The target is the flagellar protein FliS from Veillonellaceae.

Target sequence: MTGQLQRNRSVSKDTERRKAMNTMYDAVMKMEQLLGVYERLIDDLAGYMKENGIDYTNDDSVHPAIMLYSEAGRIYSRLLRTRKMEDLLRMEGEYNLMNGMVNEMKAGAWANLSGEDVSRKVM

Starting binder sequence: MIEEEGDAEEKKRLLEAMERVERKLERYRERISRKNGSSRGRRVRVRIIFDFEELRLEIIIEEEER

A model of the two together, with the target as the first chain:
Amino acid sequence: MTGQLQRNRSVSKDTERRKAMNTMYDAVMKMEQLLGVYERLIDDLAGYMKENGIDYTNDDSVHPAIMLYSEAGRIYSRLLRTRKMEDLLRMEGEYNLMNGMVNEMKAGAWANLSGEDVSRKVM
Amino acid sequence: MIEEEGDAEEKKRLLEAMERVERKLERYRERISRKNGSSRGRRVRVRIIFDFEELRLEIIIEEEER
């Protein structure tokens, strides 16, 4: 009896340790993935704006590409405060939405939207 | 023992992944710092600490002068 209880506790302790290590590893790997995809998205937006003569440093501009660029940068900065896997999964969902919006904008789907309509989509 | 080598390899992979993320965050933070008008380059050190009890990441950011 006593030996079985000790063995069971030892196995449970090892299992909990491995779960914690796997959870940490998954979170770090997800963070690395998100840093990569957001960097690429931000670089793609910067390239798009350069190719189309859009000055993202112009405080008076409300171009959709500038708004998406600013929002992507804000989300990227949030990785500095991310603490849990569930937060990282939420940020992954945000990336998927942002990536879809960038593709729609590049395809011309936003050409007739007002600045307010664009702000509502991005924010 | 295979189990001992497996644990050491898992730890090595974790530490290597943490270092890659730390370096990416350092580069990003340094870029932001320059954009905000800092007249001097600053080195940024980022450390990721894992709290095994809370299953939480803690990110510590330090700025150092060049």

All structures and binding effects described here are computed estimates, and experiments would be needed to confirm them.

Round 1 tries M18L in the binder's first helix, and predicted affinity decreases. Leucine lies against target V28 just as methionine did, but the surroundings shift. Binder L14 loses target M21, binder F52 loses target M24, and binder K24 gives up its salt bridge with target E39. New contacts, including a salt bridge from binder R31 to target D43, apparently do not compensate. The starting sequence remains the working design, the one on which mutations are made and against which they are judged.

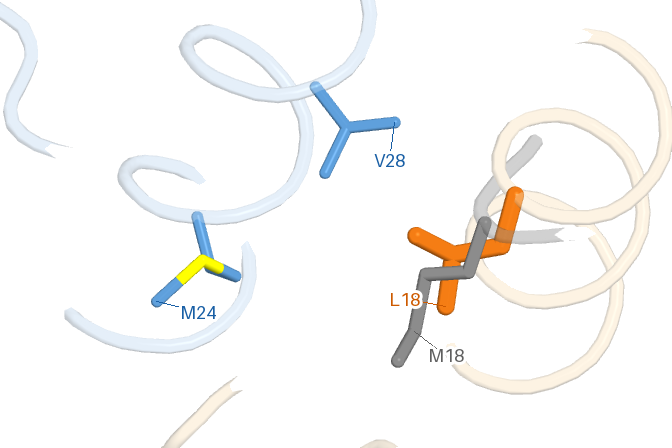
Binder M18L beside target M24 and V28, with the old side chain in gray, the new one in orange and target residues in blue. Each close-up shows one of several predicted models, with close polar atoms joined by dashes; some don't hold up in repeat predictions, and the text doesn't count them.

In round 2, N36Y+L55I makes the modelled interaction much weaker. Binder N36, in the first helix, had no steady partner, while L55, on the second strand, rested against target A20. The variant cannot be placed on the target with confidence, so there are no new contacts to read, and this round cannot separate the two mutations. Neither is kept.

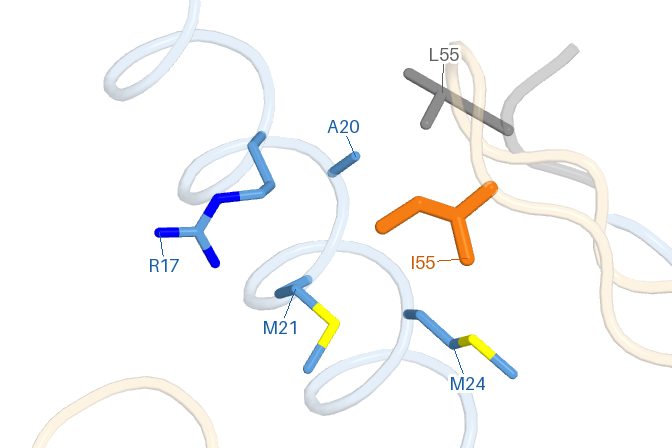
L55I near target R17, A20, M21 and M24, with the variant laid onto the earlier design's pose.

With L57K in round 3, the binder is predicted to bind far worse. On the second strand, L57 touched target A27 and M31 and made a backbone-to-backbone hydrogen bond with target R83. No reliable binding pose emerges for lysine, probably because it brings a charge into a nonpolar site where shedding water is costly. Leucine stays.

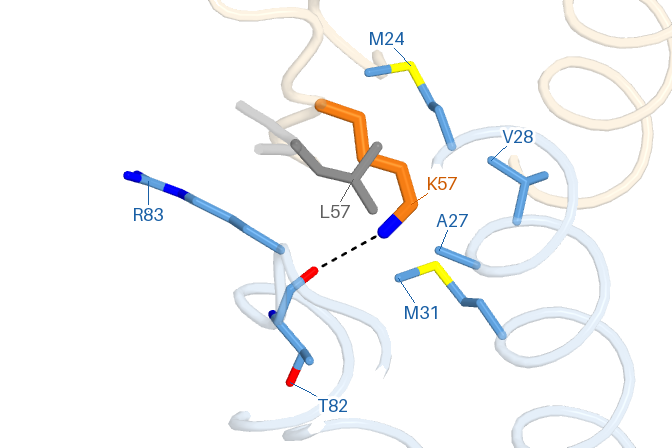
L57K with target M24, A27, V28, M31, T82 and R83.

Round 4 introduces R56T on the same strand, and predicted affinity increases. Arginine lay against target K84, whereas threonine reaches both R83 and K84 in that target loop. Removing a positive charge beside these basic residues plausibly eases repulsion, and threonine's β-branched shape suits a strand. Although binder D7 loses its salt bridge with target R18, the R56T variant becomes the working design.

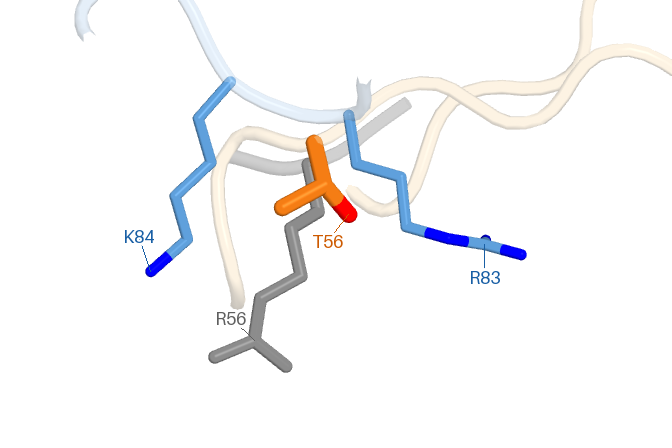
R56T next to target R83 and K84.

Round 5 combines E10H+L55Y, and the modelled interface deteriorates sharply. Binder E10, in the first helix, formed a salt bridge with target R18, and binder L55 sat against target A20 and M24. The variant has no dependable pose. Histidine removes the negative charge and tyrosine adds bulk and a hydroxyl at a nonpolar patch, so either could be responsible. Both are dropped.

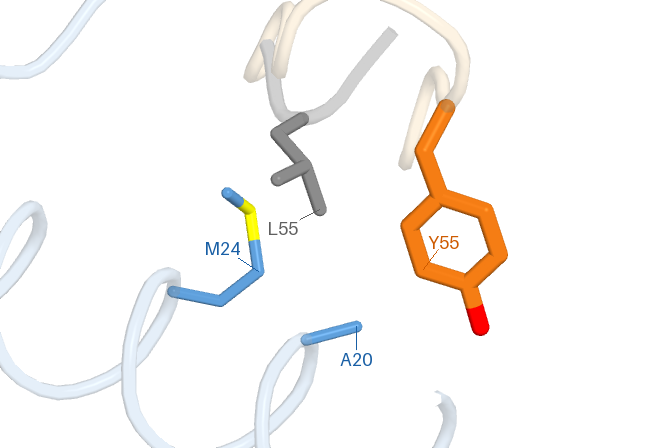
L55Y near target A20 and M24, with the variant laid onto the earlier design's pose.

For L14F+I59M in round 6, predicted affinity decreases greatly. Binder L14, in the first helix, met target M24 and Y25, while I59, on the second strand, met target M31 and L80. Both replacements are hydrophobic, yet the complex can no longer be modelled confidently. Shape may therefore matter at one or both sites, and the pair is discarded.

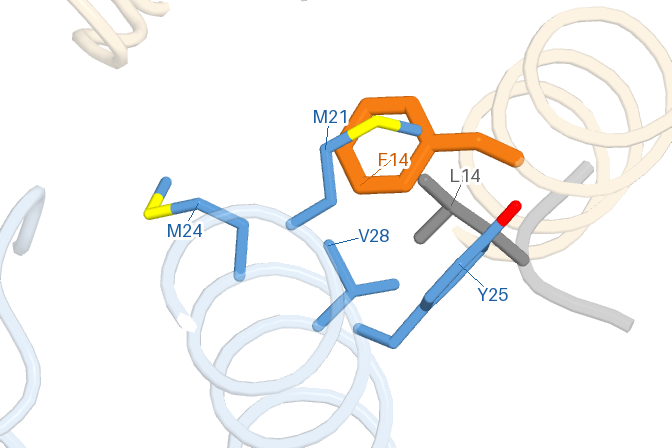
L14F among target M21, M24, Y25 and V28.

Round 7 tests L25F+E58M, and the modelled interaction gets weaker. In the binder's first helix, phenylalanine keeps leucine's contacts with target L35 and L80 and adds M31 and L79. On the second strand, E58 only grazed target R83, and methionine only grazes T82. Binder T56 also loses target R83. The ring may crowd its site, or the glutamate's charge may be missed near the basic loop. Touching more residues does not guarantee a better fit, and neither mutation is retained.

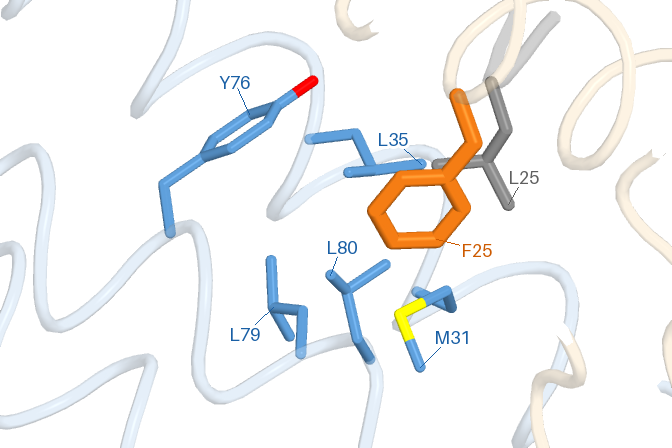
L25F with target M31, L35, Y76, L79 and L80.

The round 8 variant, R13Y+F50Y, is predicted to bind much worse. Binder R13, in the first helix, lay against target Y25, and F50, on the first strand, covered target M24 and V28. The new pose is too uncertain to interpret. Burying a hydroxyl against these nonpolar side chains could be costly, but the change at position 13 may matter as well. The working design is unchanged.

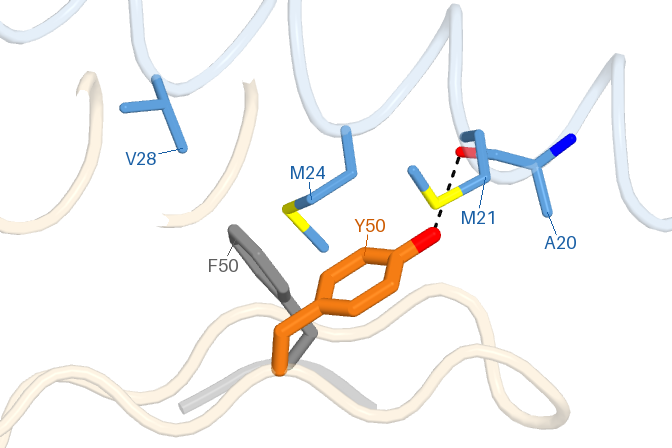
F50Y near target A20, M21, M24 and V28.

Round 9 takes L55I on its own, and the modelled interface deteriorates markedly. Leucine touched target A20 and M24, but isoleucine reaches only M24. Binder F52 loses its contact with target M24, while binder V21 gains one with target L35. The two isomers differ only in where they branch, which suggests that this site is sensitive to exact shape. This mutation could be enough to explain round 2, and it is set aside.

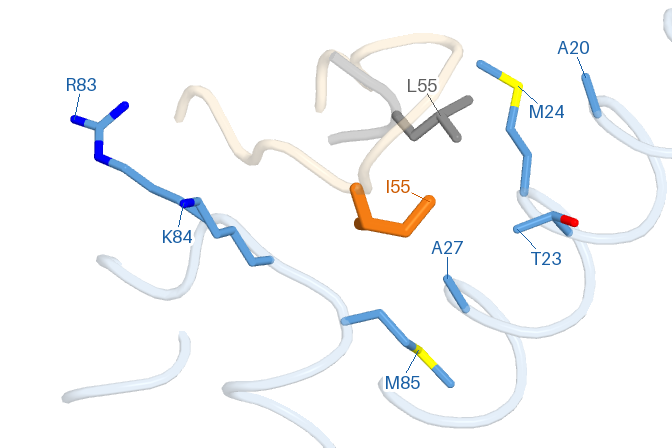
L55I with target A20, T23, M24, A27, R83, K84 and M85.

In round 10, E10D+R20E brings a large decrease in predicted affinity. The shorter aspartate loses the salt bridge with target R18 and only brushes R18, M21 and N22. Farther along the first helix, binder R20 lay against target E32 and paired with its charge, whereas glutamate, which E32 should repel, finds no steady partner. Binder K24 leaves target L35 to form a salt bridge with E32, apparently a poor substitute. Each mutation removes a charge pair, so their shares of the loss are unknown. Both are rejected.

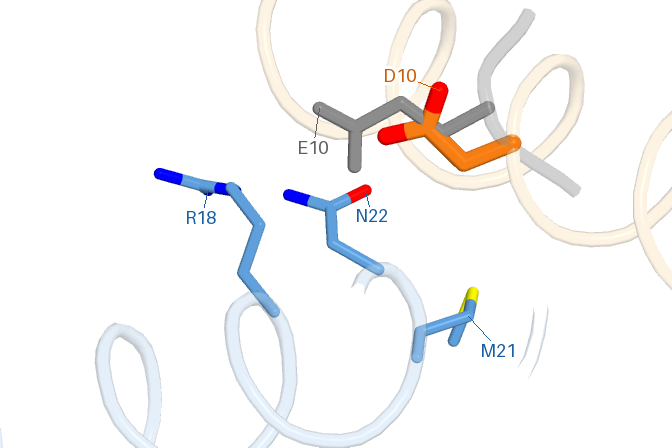
E10D beside target R18, M21 and N22.

Round 11 tries L55F, and the modelled interaction becomes far weaker. Phenylalanine touches target A20 but loses M24, and nearby binder F52 loses target A20. As with isoleucine, a differently shaped side chain seems to disturb the way binder positions 52 and 55 share this patch. Leucine is retained.

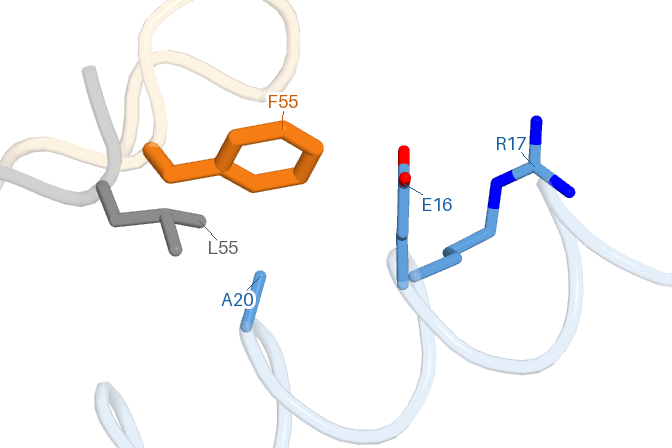
L55F near target E16, R17 and A20, with the old binder laid onto the new pose.

With K24F in round 12, predicted affinity decreases steeply. Binder K24, in the first helix, rested against target L35, and the variant yields no trustworthy pose. Lysine can lay its carbon chain on a leucine while offering its charge to nearby acids such as target E32 and E39. A rigid, uncharged ring cannot do both, which may explain the loss. The mutation is not carried forward.

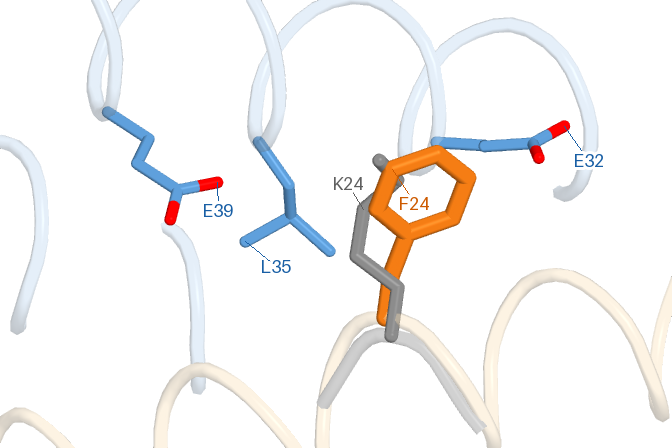
K24F with target E32, L35 and E39.

Round 13 makes the single mutation E10Y, and the binder is predicted to bind far worse. The salt bridge with target R18 disappears, and tyrosine makes only glancing contact with target N22. Binder R13 gains a hydrogen bond to target Y25 and binder R31 a salt bridge with target E39, without rescuing the variant. Taken with the histidine and aspartate variants, this suggests that position 10 needs both negative charge and reach. Glutamate stays.

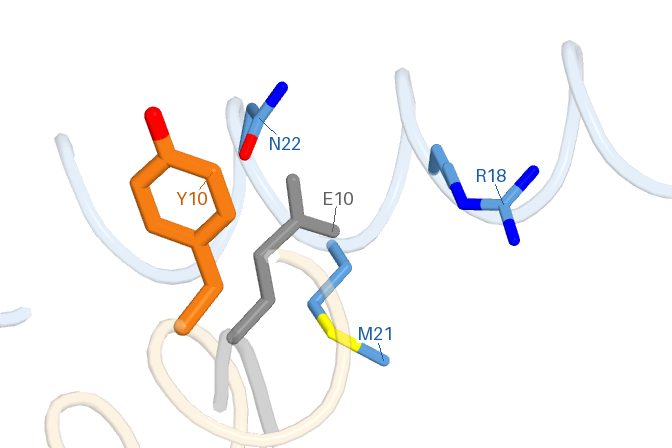
E10Y beside target R18, M21 and N22.

Round 14 pairs R20A+L55I, and the modelled interface deteriorates severely, leaving no credible pose. Alanine cannot reproduce binder R20's salt bridge with target E32, and isoleucine replaces the leucine that met target A20 and M24. Since L55I alone already causes a large predicted loss, this round says little about R20A. Neither mutation is adopted.

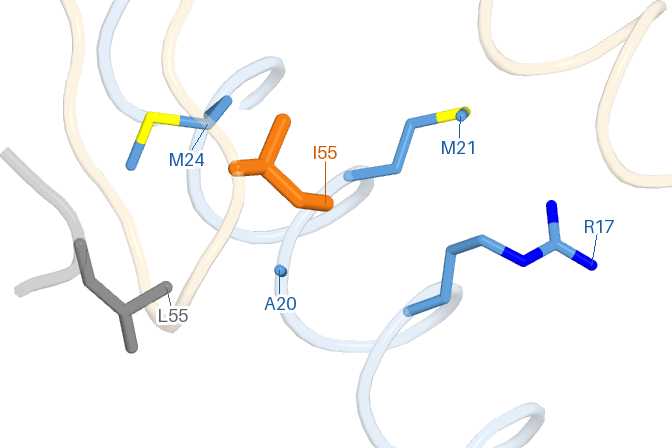
L55I near target R17, A20, M21 and M24, with the variant laid onto the earlier design's pose.

For V21T in round 15, the modelled interaction is much weaker. In the binder's first helix, valine lay against target M31 and E32, while threonine keeps only M31. Binder K24 shifts from target L35 to E32, and binder R31 gains a salt bridge with target E39. The two side chains are similar in shape, so the likely cost is putting a hydroxyl in place of a methyl beside the nonpolar M31. Valine remains.

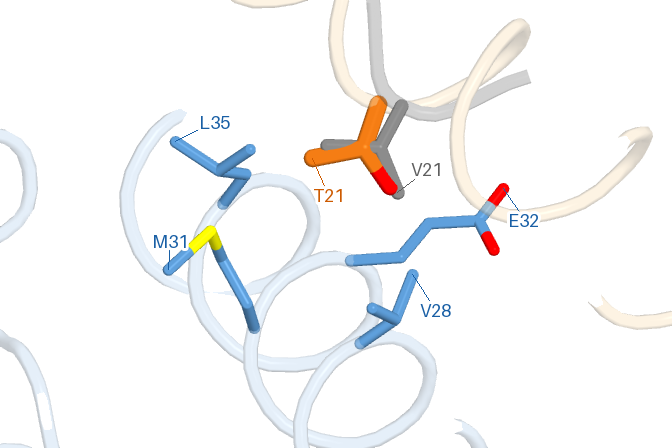
V21T with target V28, M31, E32 and L35.

Round 16 introduces L25V+L57F, and predicted affinity increases greatly. Binder L57 touched target M31 and made the backbone hydrogen bond with target R83. Phenylalanine preserves both and also lies against target A27, T82, R83, K84 and L88, apparently filling the space between the target's helices and loop. The smaller V25 keeps target L80 but lets go of L35. Farther away, binder G6 gains a backbone hydrogen bond to target R18, and binder E10 settles against target R18 and M21. The ring is an appealing explanation, but valine may make room for it, and neither mutation was tried alone. Both enter the working design.

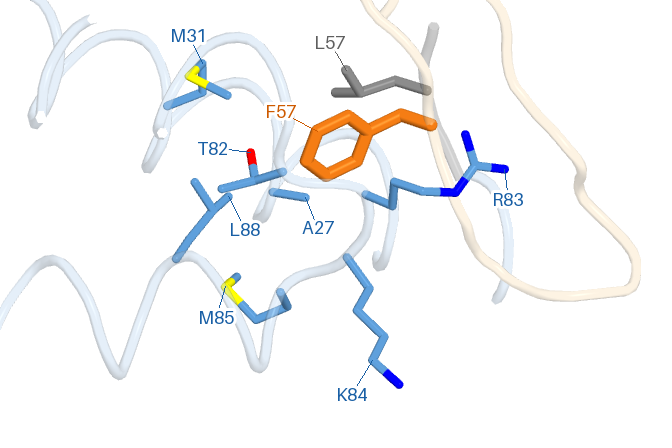
L57F among target A27, M31, T82, R83, K84, M85 and L88.

The best design overall carries L25V+R56T+L57F. It is predicted to bind far better than the starting binder, and its interface is modelled with confidence.

Final binder sequence: MIEEEGDAEEKKRLLEAMERVERKVERYRERISRKNGSSRGRRVRVRIIFDFEELTFEIIIEEEER

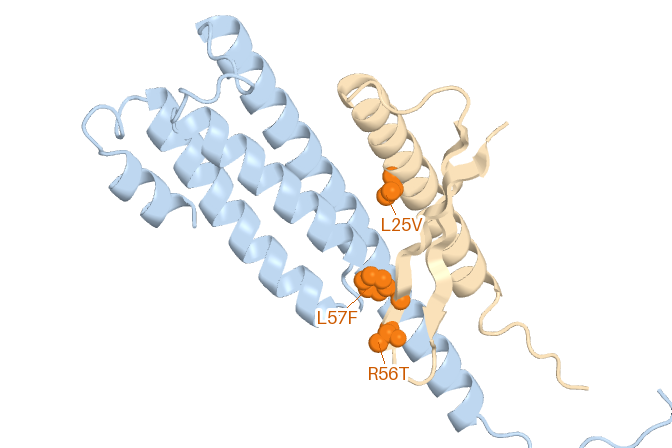
The whole final complex, with the target in pale blue, the binder in pale orange and side chains that differ from the start as orange spheres.

The predictions favor a binder that covers the target's nonpolar surface with closely fitted side chains. Binder L14, F50, F52 and L55 share the patch formed by target A20, M21, M24, Y25 and V28, and leucine is preferred at 55 over the isoleucine and aromatic rings tried there. Binder F57 and I59 meet target M31, while V25 and I59 meet target L80. The favored combination is an aromatic ring at binder 57, with its backbone bonded to target R83, and a small hydrophobic residue at 25. Methionine is preferred to leucine at binder 18, and valine to threonine at 21.

Around this core, the predictions favor complementary charges. Binder D7 and E10 pair with target R17 and R18, binder R20 with target E32, binder R31 with target E39 and D43, and binder E58 with target R83. Lysine is preferred to phenylalanine at binder 24. Threonine is preferred to arginine at 56, beside the target's basic loop, even though it has no steady contact in the final model. The changes to avoid are those that put charges or hydroxyls into the nonpolar sites, break the salt bridges at the rim, or treat one hydrophobic side chain as interchangeable with another.